# A nanobody against a HicB-like antitoxin

Our target is the HicB-like antitoxin of toxin-antitoxin system domain-containing protein from Bacillota.

Target sequence: MKYNYYVEIIDINGHDRFIFRLPKELKVVEIFLNSDIQSEEIANRVLDYCTKVQNGMLEEDIINGNNCRVSIKPDYVQIQDRYAEDNDIVTIETSELMLLIDAFVLEKKKFIASNSAKK

Starting nanobody, numbered sequentially rather than by an antibody scheme: EVQLLESGGGLVQPGGSLRLSCAASGFTFEEYMMSWVRQAPGKGPEWVSGISLLGAFTYYAASVKGRFTISRDNSKNTLYLQMNSLRAEDTAVYYCARNGGIGGPGGGFPRGQGTLVTVSS

Every structure and outcome here is computed, and none is measured in an assay.

## CDR2 and its partners in CDR1 and CDR3

We begin with E31Y+L53G, which seems, in the prediction, to bind far less strongly than the starting nanobody. Binder E31 starts near a like charge, target E96, while binder L53 rests against target M98 and L99. Tyrosine should remove the repulsion, but glycine gives up the hydrophobic contact. The variant has no reliable pose, so we cannot separate these effects, and we keep the starting design.

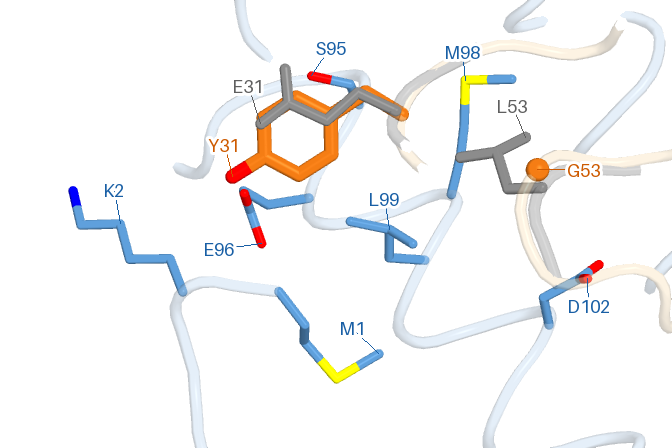
E31Y+L53G is laid onto the earlier pose, with old side chains gray, new ones orange, and target residues including E96, M98 and L99 blue. In every panel, a dashed line is a polar contact in that particular model; the discussion ignores those that don't recur across predictions.

From what the model says, L54N+F109Q likely diminishes binding greatly. Binder L54 lies against target L99, D102, A103 and L106, and binder F109 against target N55. Polar amides may cover those surfaces poorly, though either substitution could be responsible.

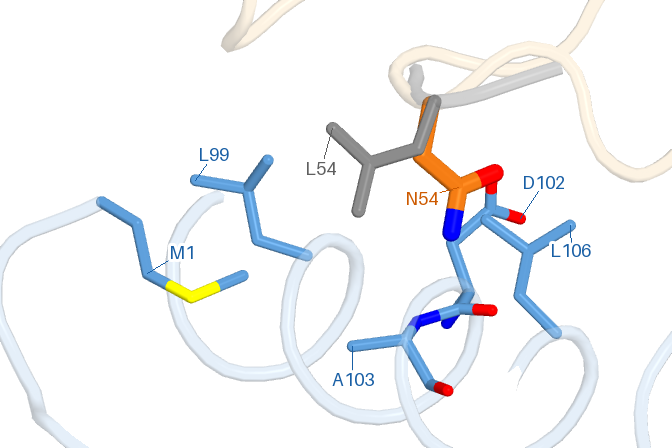
L54N is laid onto the earlier pose beside target L99, D102, A103 and L106.

Carrying L53I alone, the binder is expected to attach far less firmly. Isoleucine is as large as leucine and similarly hydrophobic, but it branches closer to the backbone. I infer that shape matters where this residue meets target M98 and L99.

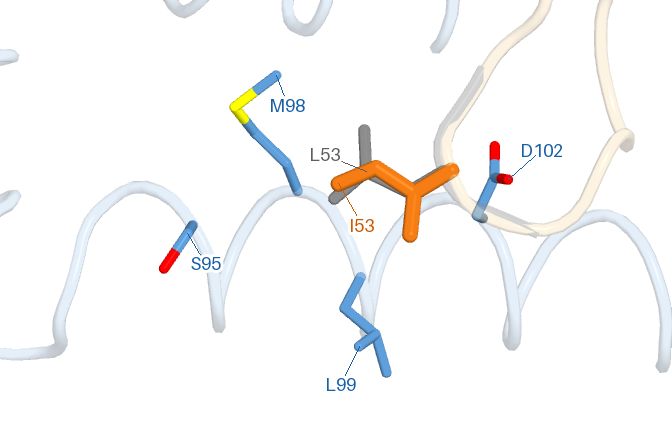
L53I appears beside target M98 and L99.

The L54W+G55Y variant is predicted to bind much less strongly than the best design so far. Both original residues hydrogen-bond to target D102 through their backbones. Two bulky rings could distort this turn and pull those bonds out of line.

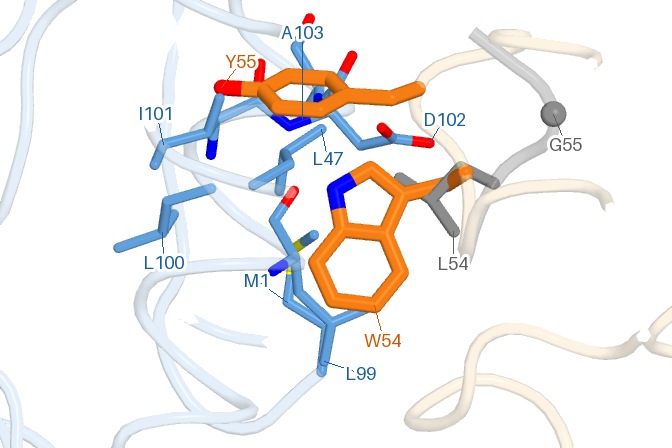
L54W+G55Y is overlaid on the earlier pose near target L99, D102 and A103.

The model suggests that L53I+F109H sharply diminishes binding. Isoleucine again replaces the leucine on target M98 and L99, and histidine offers target N55 a more polar ring. L53I already causes a large loss alone, so we learn only that histidine does not rescue it.

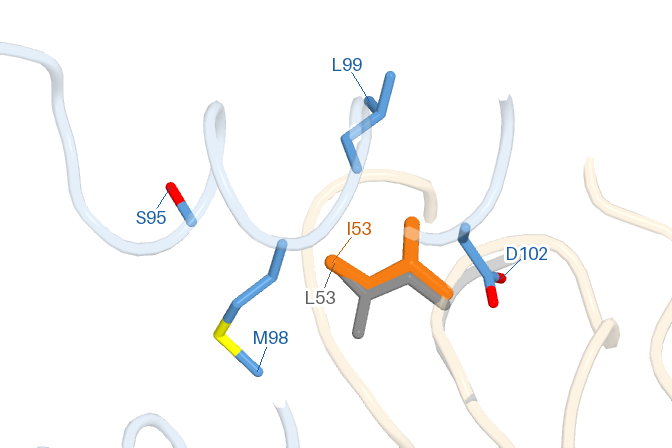
L53I is shown with target S95, M98, L99 and D102.

With L53V+L54N, the binder is predicted to attach far less firmly. The two leucines cover the target helix from M98 to L106. Shortening one and making the other polar plausibly removes much of that hydrophobic cover.

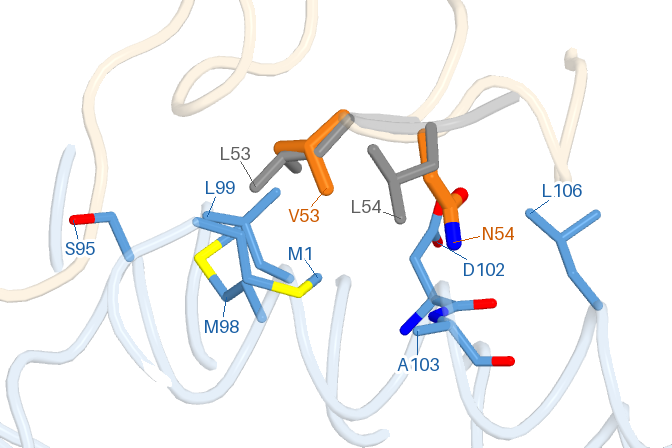
L53V+L54N is laid onto the earlier pose along target M98, L99, A103 and L106.

## Around target residues 40 to 55

Next is M33Y, which appears in the model to bind far less strongly than the best design so far. The binder's flexible methionine leans on target T51. A rigid ring may be hard to accommodate in this sequence, but the variant cannot be placed with confidence, so the cause stays open.

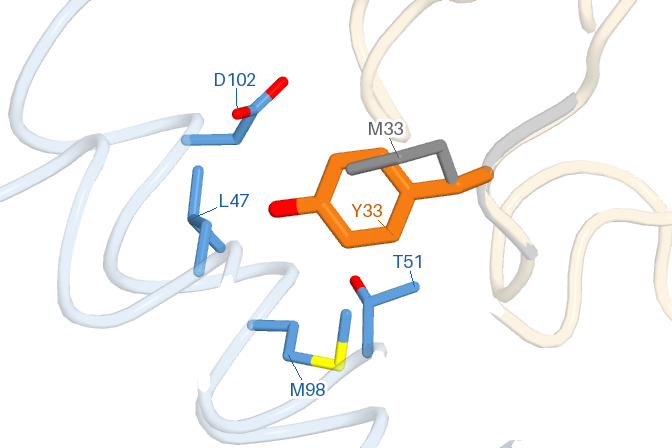
M33Y is overlaid on the earlier pose near target L47, T51 and M98.

According to the model, F57N+F109N likely weakens binding a great deal. Binder F57 spans target E40, A43, N44, L47 and V105, while binder F109 meets target N55. Small, polar asparagines probably cannot replace these broad rings, although we cannot apportion the loss.

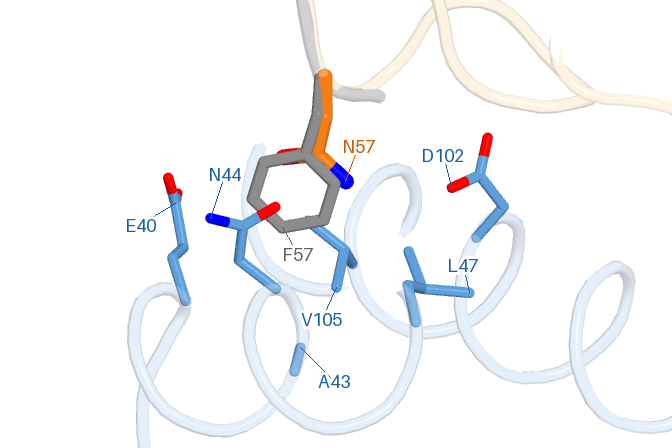
F57N is laid onto the earlier pose among target A43, N44, L47 and V105.

Carrying L53F+F57Y, the binder is expected to hold on far less firmly. One substitution brings a ring to target M98 and L99, and the other adds a hydroxyl near target A43, L47 and V105. Crowding at the first site or burial of a polar group at the second could explain this.

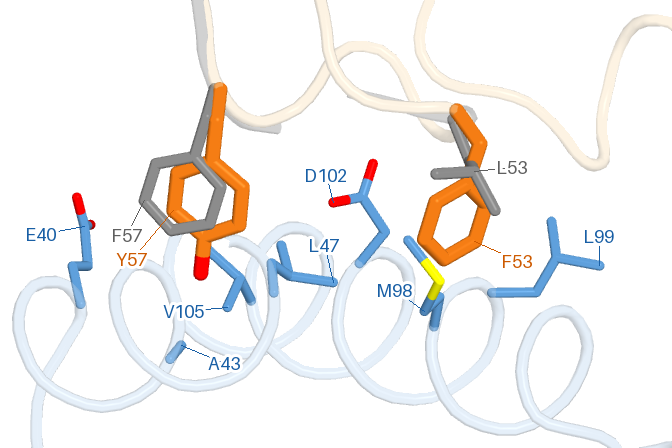
L53F+F57Y is overlaid on the earlier pose near target L47, M98, L99 and V105.

The E30I+F57N variant is computed to bind much less strongly than the best design so far. Binder E30 hydrogen-bonds to the backbone of target M1 and touches target L99. An isoleucine side chain cannot make that bond, and the ring at binder position 57 is gone again, so both changes may contribute.

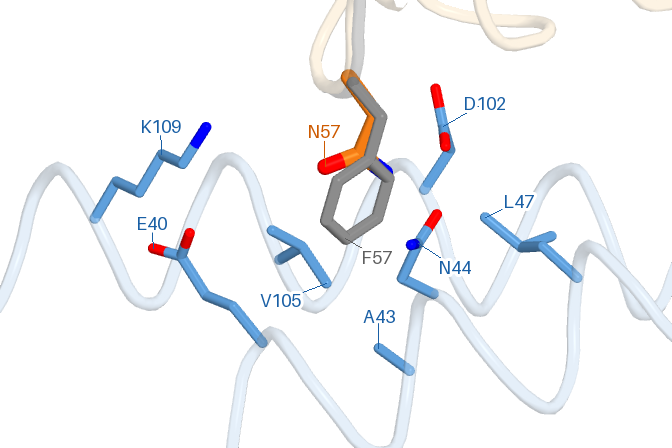
F57N is laid onto the earlier pose beside target E40, N44, L47 and V105.

From what the model says, N99T likely reduces binding sharply. Binder N99 makes a backbone hydrogen bond to target N55, which threonine could in principle keep. The contacts do not explain this loss, though a change in the shape of CDR3 might. Our best design so far is still the starting one.

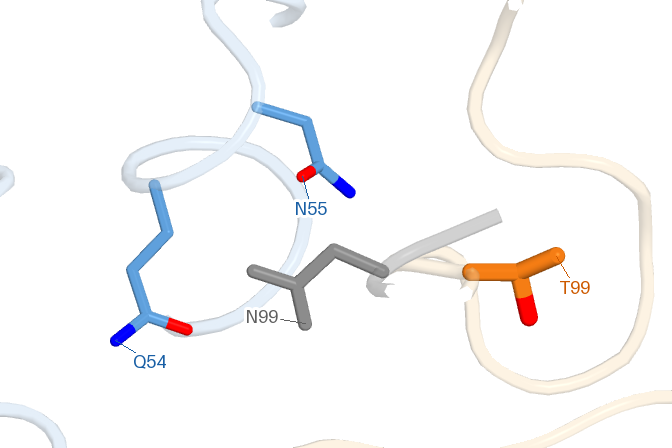
N99T appears near target Q54 and N55.

## CDR1 and CDR2 along the helix bearing target E96

Carrying E31Y+M33Y, the binder is predicted to attach far more firmly. Where binder E31 faced a like charge, Y31 hydrogen-bonds to target E96 and lies against target S95, E96 and L99. Binder Y33 only grazes target L47, T51 and M98, whereas methionine rested on T51, and binder Y59 loses its packing against target N44.

Notice that M33Y fares badly alone, so adding E31Y makes the difference in that background, plausibly by trading repulsion for favorable contacts. But E31Y also appears in the poor design with L53G, and we have not seen it alone, so we cannot say whether Y33 helps. We carry both tyrosines forward.

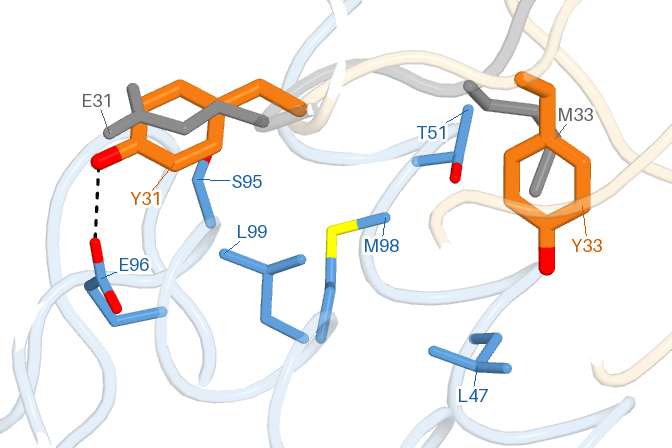
E31Y+M33Y is shown with target T51, S95, E96 and L99.

The Y31K+A56K variant seems, in the prediction, to bind far less strongly than this new best design. Lysine at binder position 31 might attract target E96, but it sacrifices the ring's packing. Binder A56 fits against target D102, V105 and L106, with backbone hydrogen bonds to target D102 and K109. Lysine there may crowd the site or repel K109.

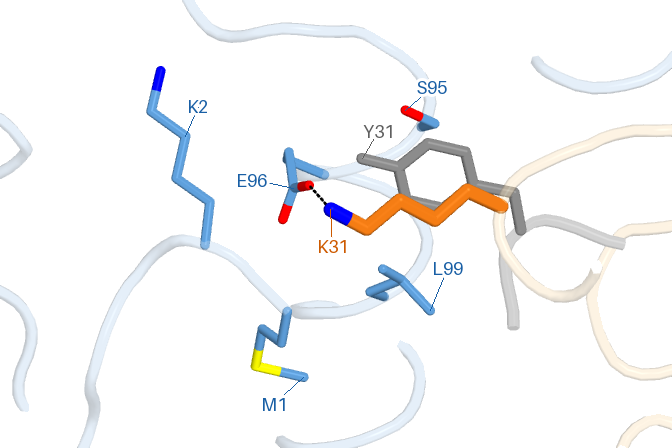
Y31K appears beside target S95, E96 and L99.

The model indicates that Y31S+L54R likely diminishes binding greatly. Serine is probably too short to reproduce the tyrosine's contacts around target E96. Arginine puts a long, charged chain where leucine covered target L99, D102 and A103, and any attraction to D102 appears insufficient to save the pair.

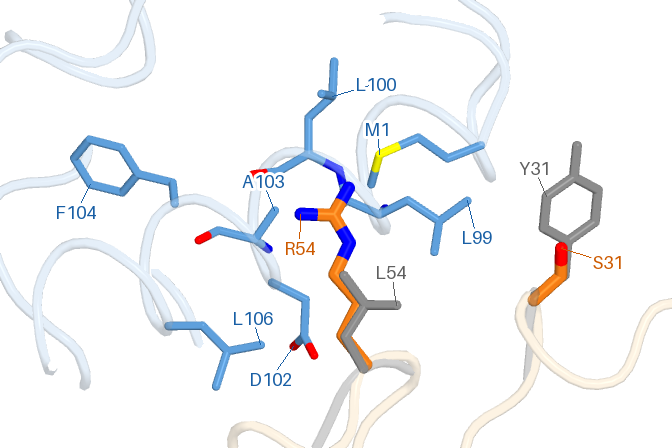
Y31S+L54R is laid onto the earlier pose near target L99, D102 and A103.

With E30D+S52N, the binder is expected to attach much less firmly. Binder E30 hydrogen-bonds to the backbone of target M1, and binder S52 to target D102. Both replacements stay polar, but one is shorter and the other larger, which suggests that at least one site needs precise geometry.

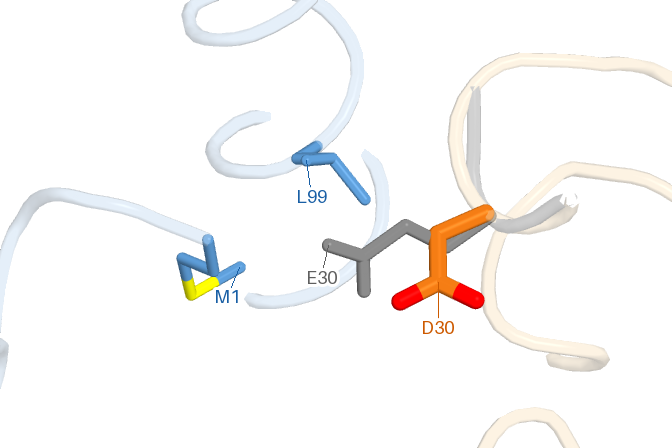
E30D is overlaid on the earlier pose beside target M1 and L99.

The L53W+A56K variant is predicted to bind far less strongly than the best design so far. It enlarges the binder residue on target M98 and L99 and the one on target D102, V105 and L106. That bulk may keep CDR2 from seating, and we stay with E31Y+M33Y.

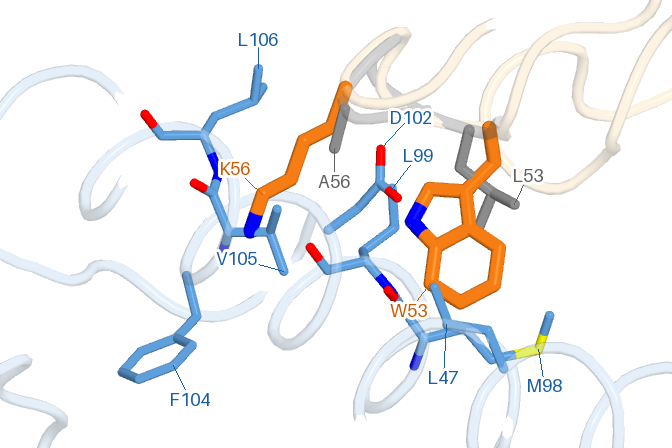
L53W+A56K is laid onto the earlier pose along target M98, L99, D102 and V105.

## CDR3 near target D48

From what the model says, I102R likely enhances binding. Binder I102 lies against target L47 and D48, whereas arginine only brushes target N44. Meanwhile, binder Y33 settles against target T51. A positive charge may suit the neighborhood of target D48, but no salt bridge appears, and the arginine's own contacts do not explain the gain. We keep this substitution.

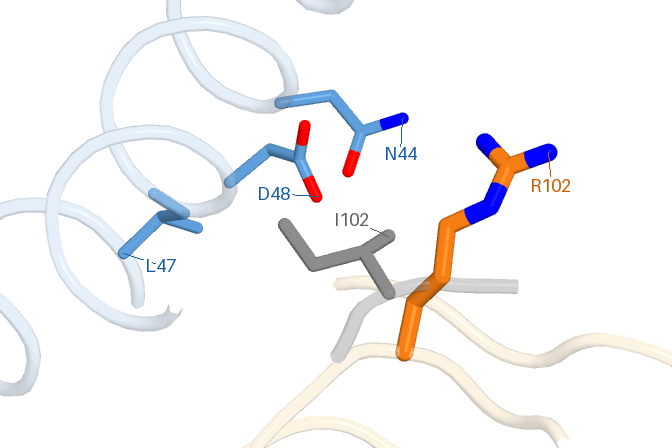
I102R is shown with target N44, L47 and D48.

## The whole interface

The best design overall is E31Y+M33Y+I102R. It has a confidently modelled interface and is predicted to bind far more strongly than the starting nanobody.

Final sequence: EVQLLESGGGLVQPGGSLRLSCAASGFTFEYYYMSWVRQAPGKGPEWVSGISLLGAFTYYAASVKGRFTISRDNSKNTLYLQMNSLRAEDTAVYYCARNGGRGGPGGGFPRGQGTLVTVSS

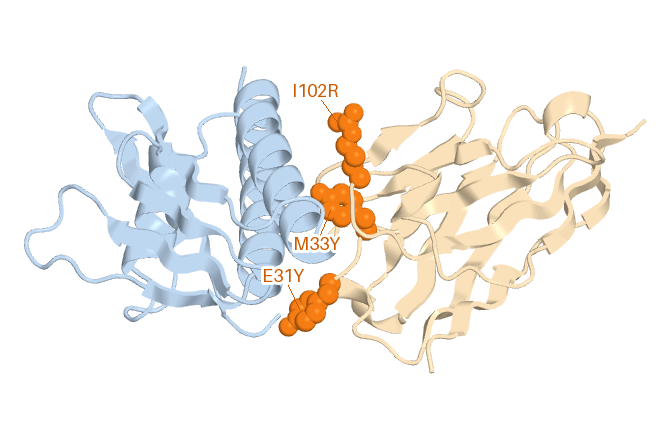
The final complex shows the target in pale blue and the binder in pale orange, with the side chains of E31Y+M33Y+I102R as orange spheres.

So what does this target want? The predictions favor an intact CDR2 around target D102, which takes hydrogen bonds from binder S52 and the backbones of L54, G55 and A56. They favor leucines at binder positions 53 and 54 against target M98, L99 and A103, small residues at 55 and 56, and phenylalanine at 57 between target L47 and V105. Of these positions, only 53 is changed alone, so the other preferences are inferred from pairs and contacts.

Around that core, the predictions favor binder E30 reaching target M1, and tyrosine in place of a negative charge at binder position 31, facing target E96. Binder Y33 is supported only alongside Y31. In CDR3, they prefer asparagine to threonine at 99 and arginine to isoleucine at 102. Hydrogen bonds from binder Y59 to target N44 and from the binder G100 backbone to target N55 complete the final interface.

The predictions argue against adding bulk or charge to CDR2, replacing its hydrophobic side chains with polar ones, and assuming that a swap as mild as leucine to isoleucine is harmless.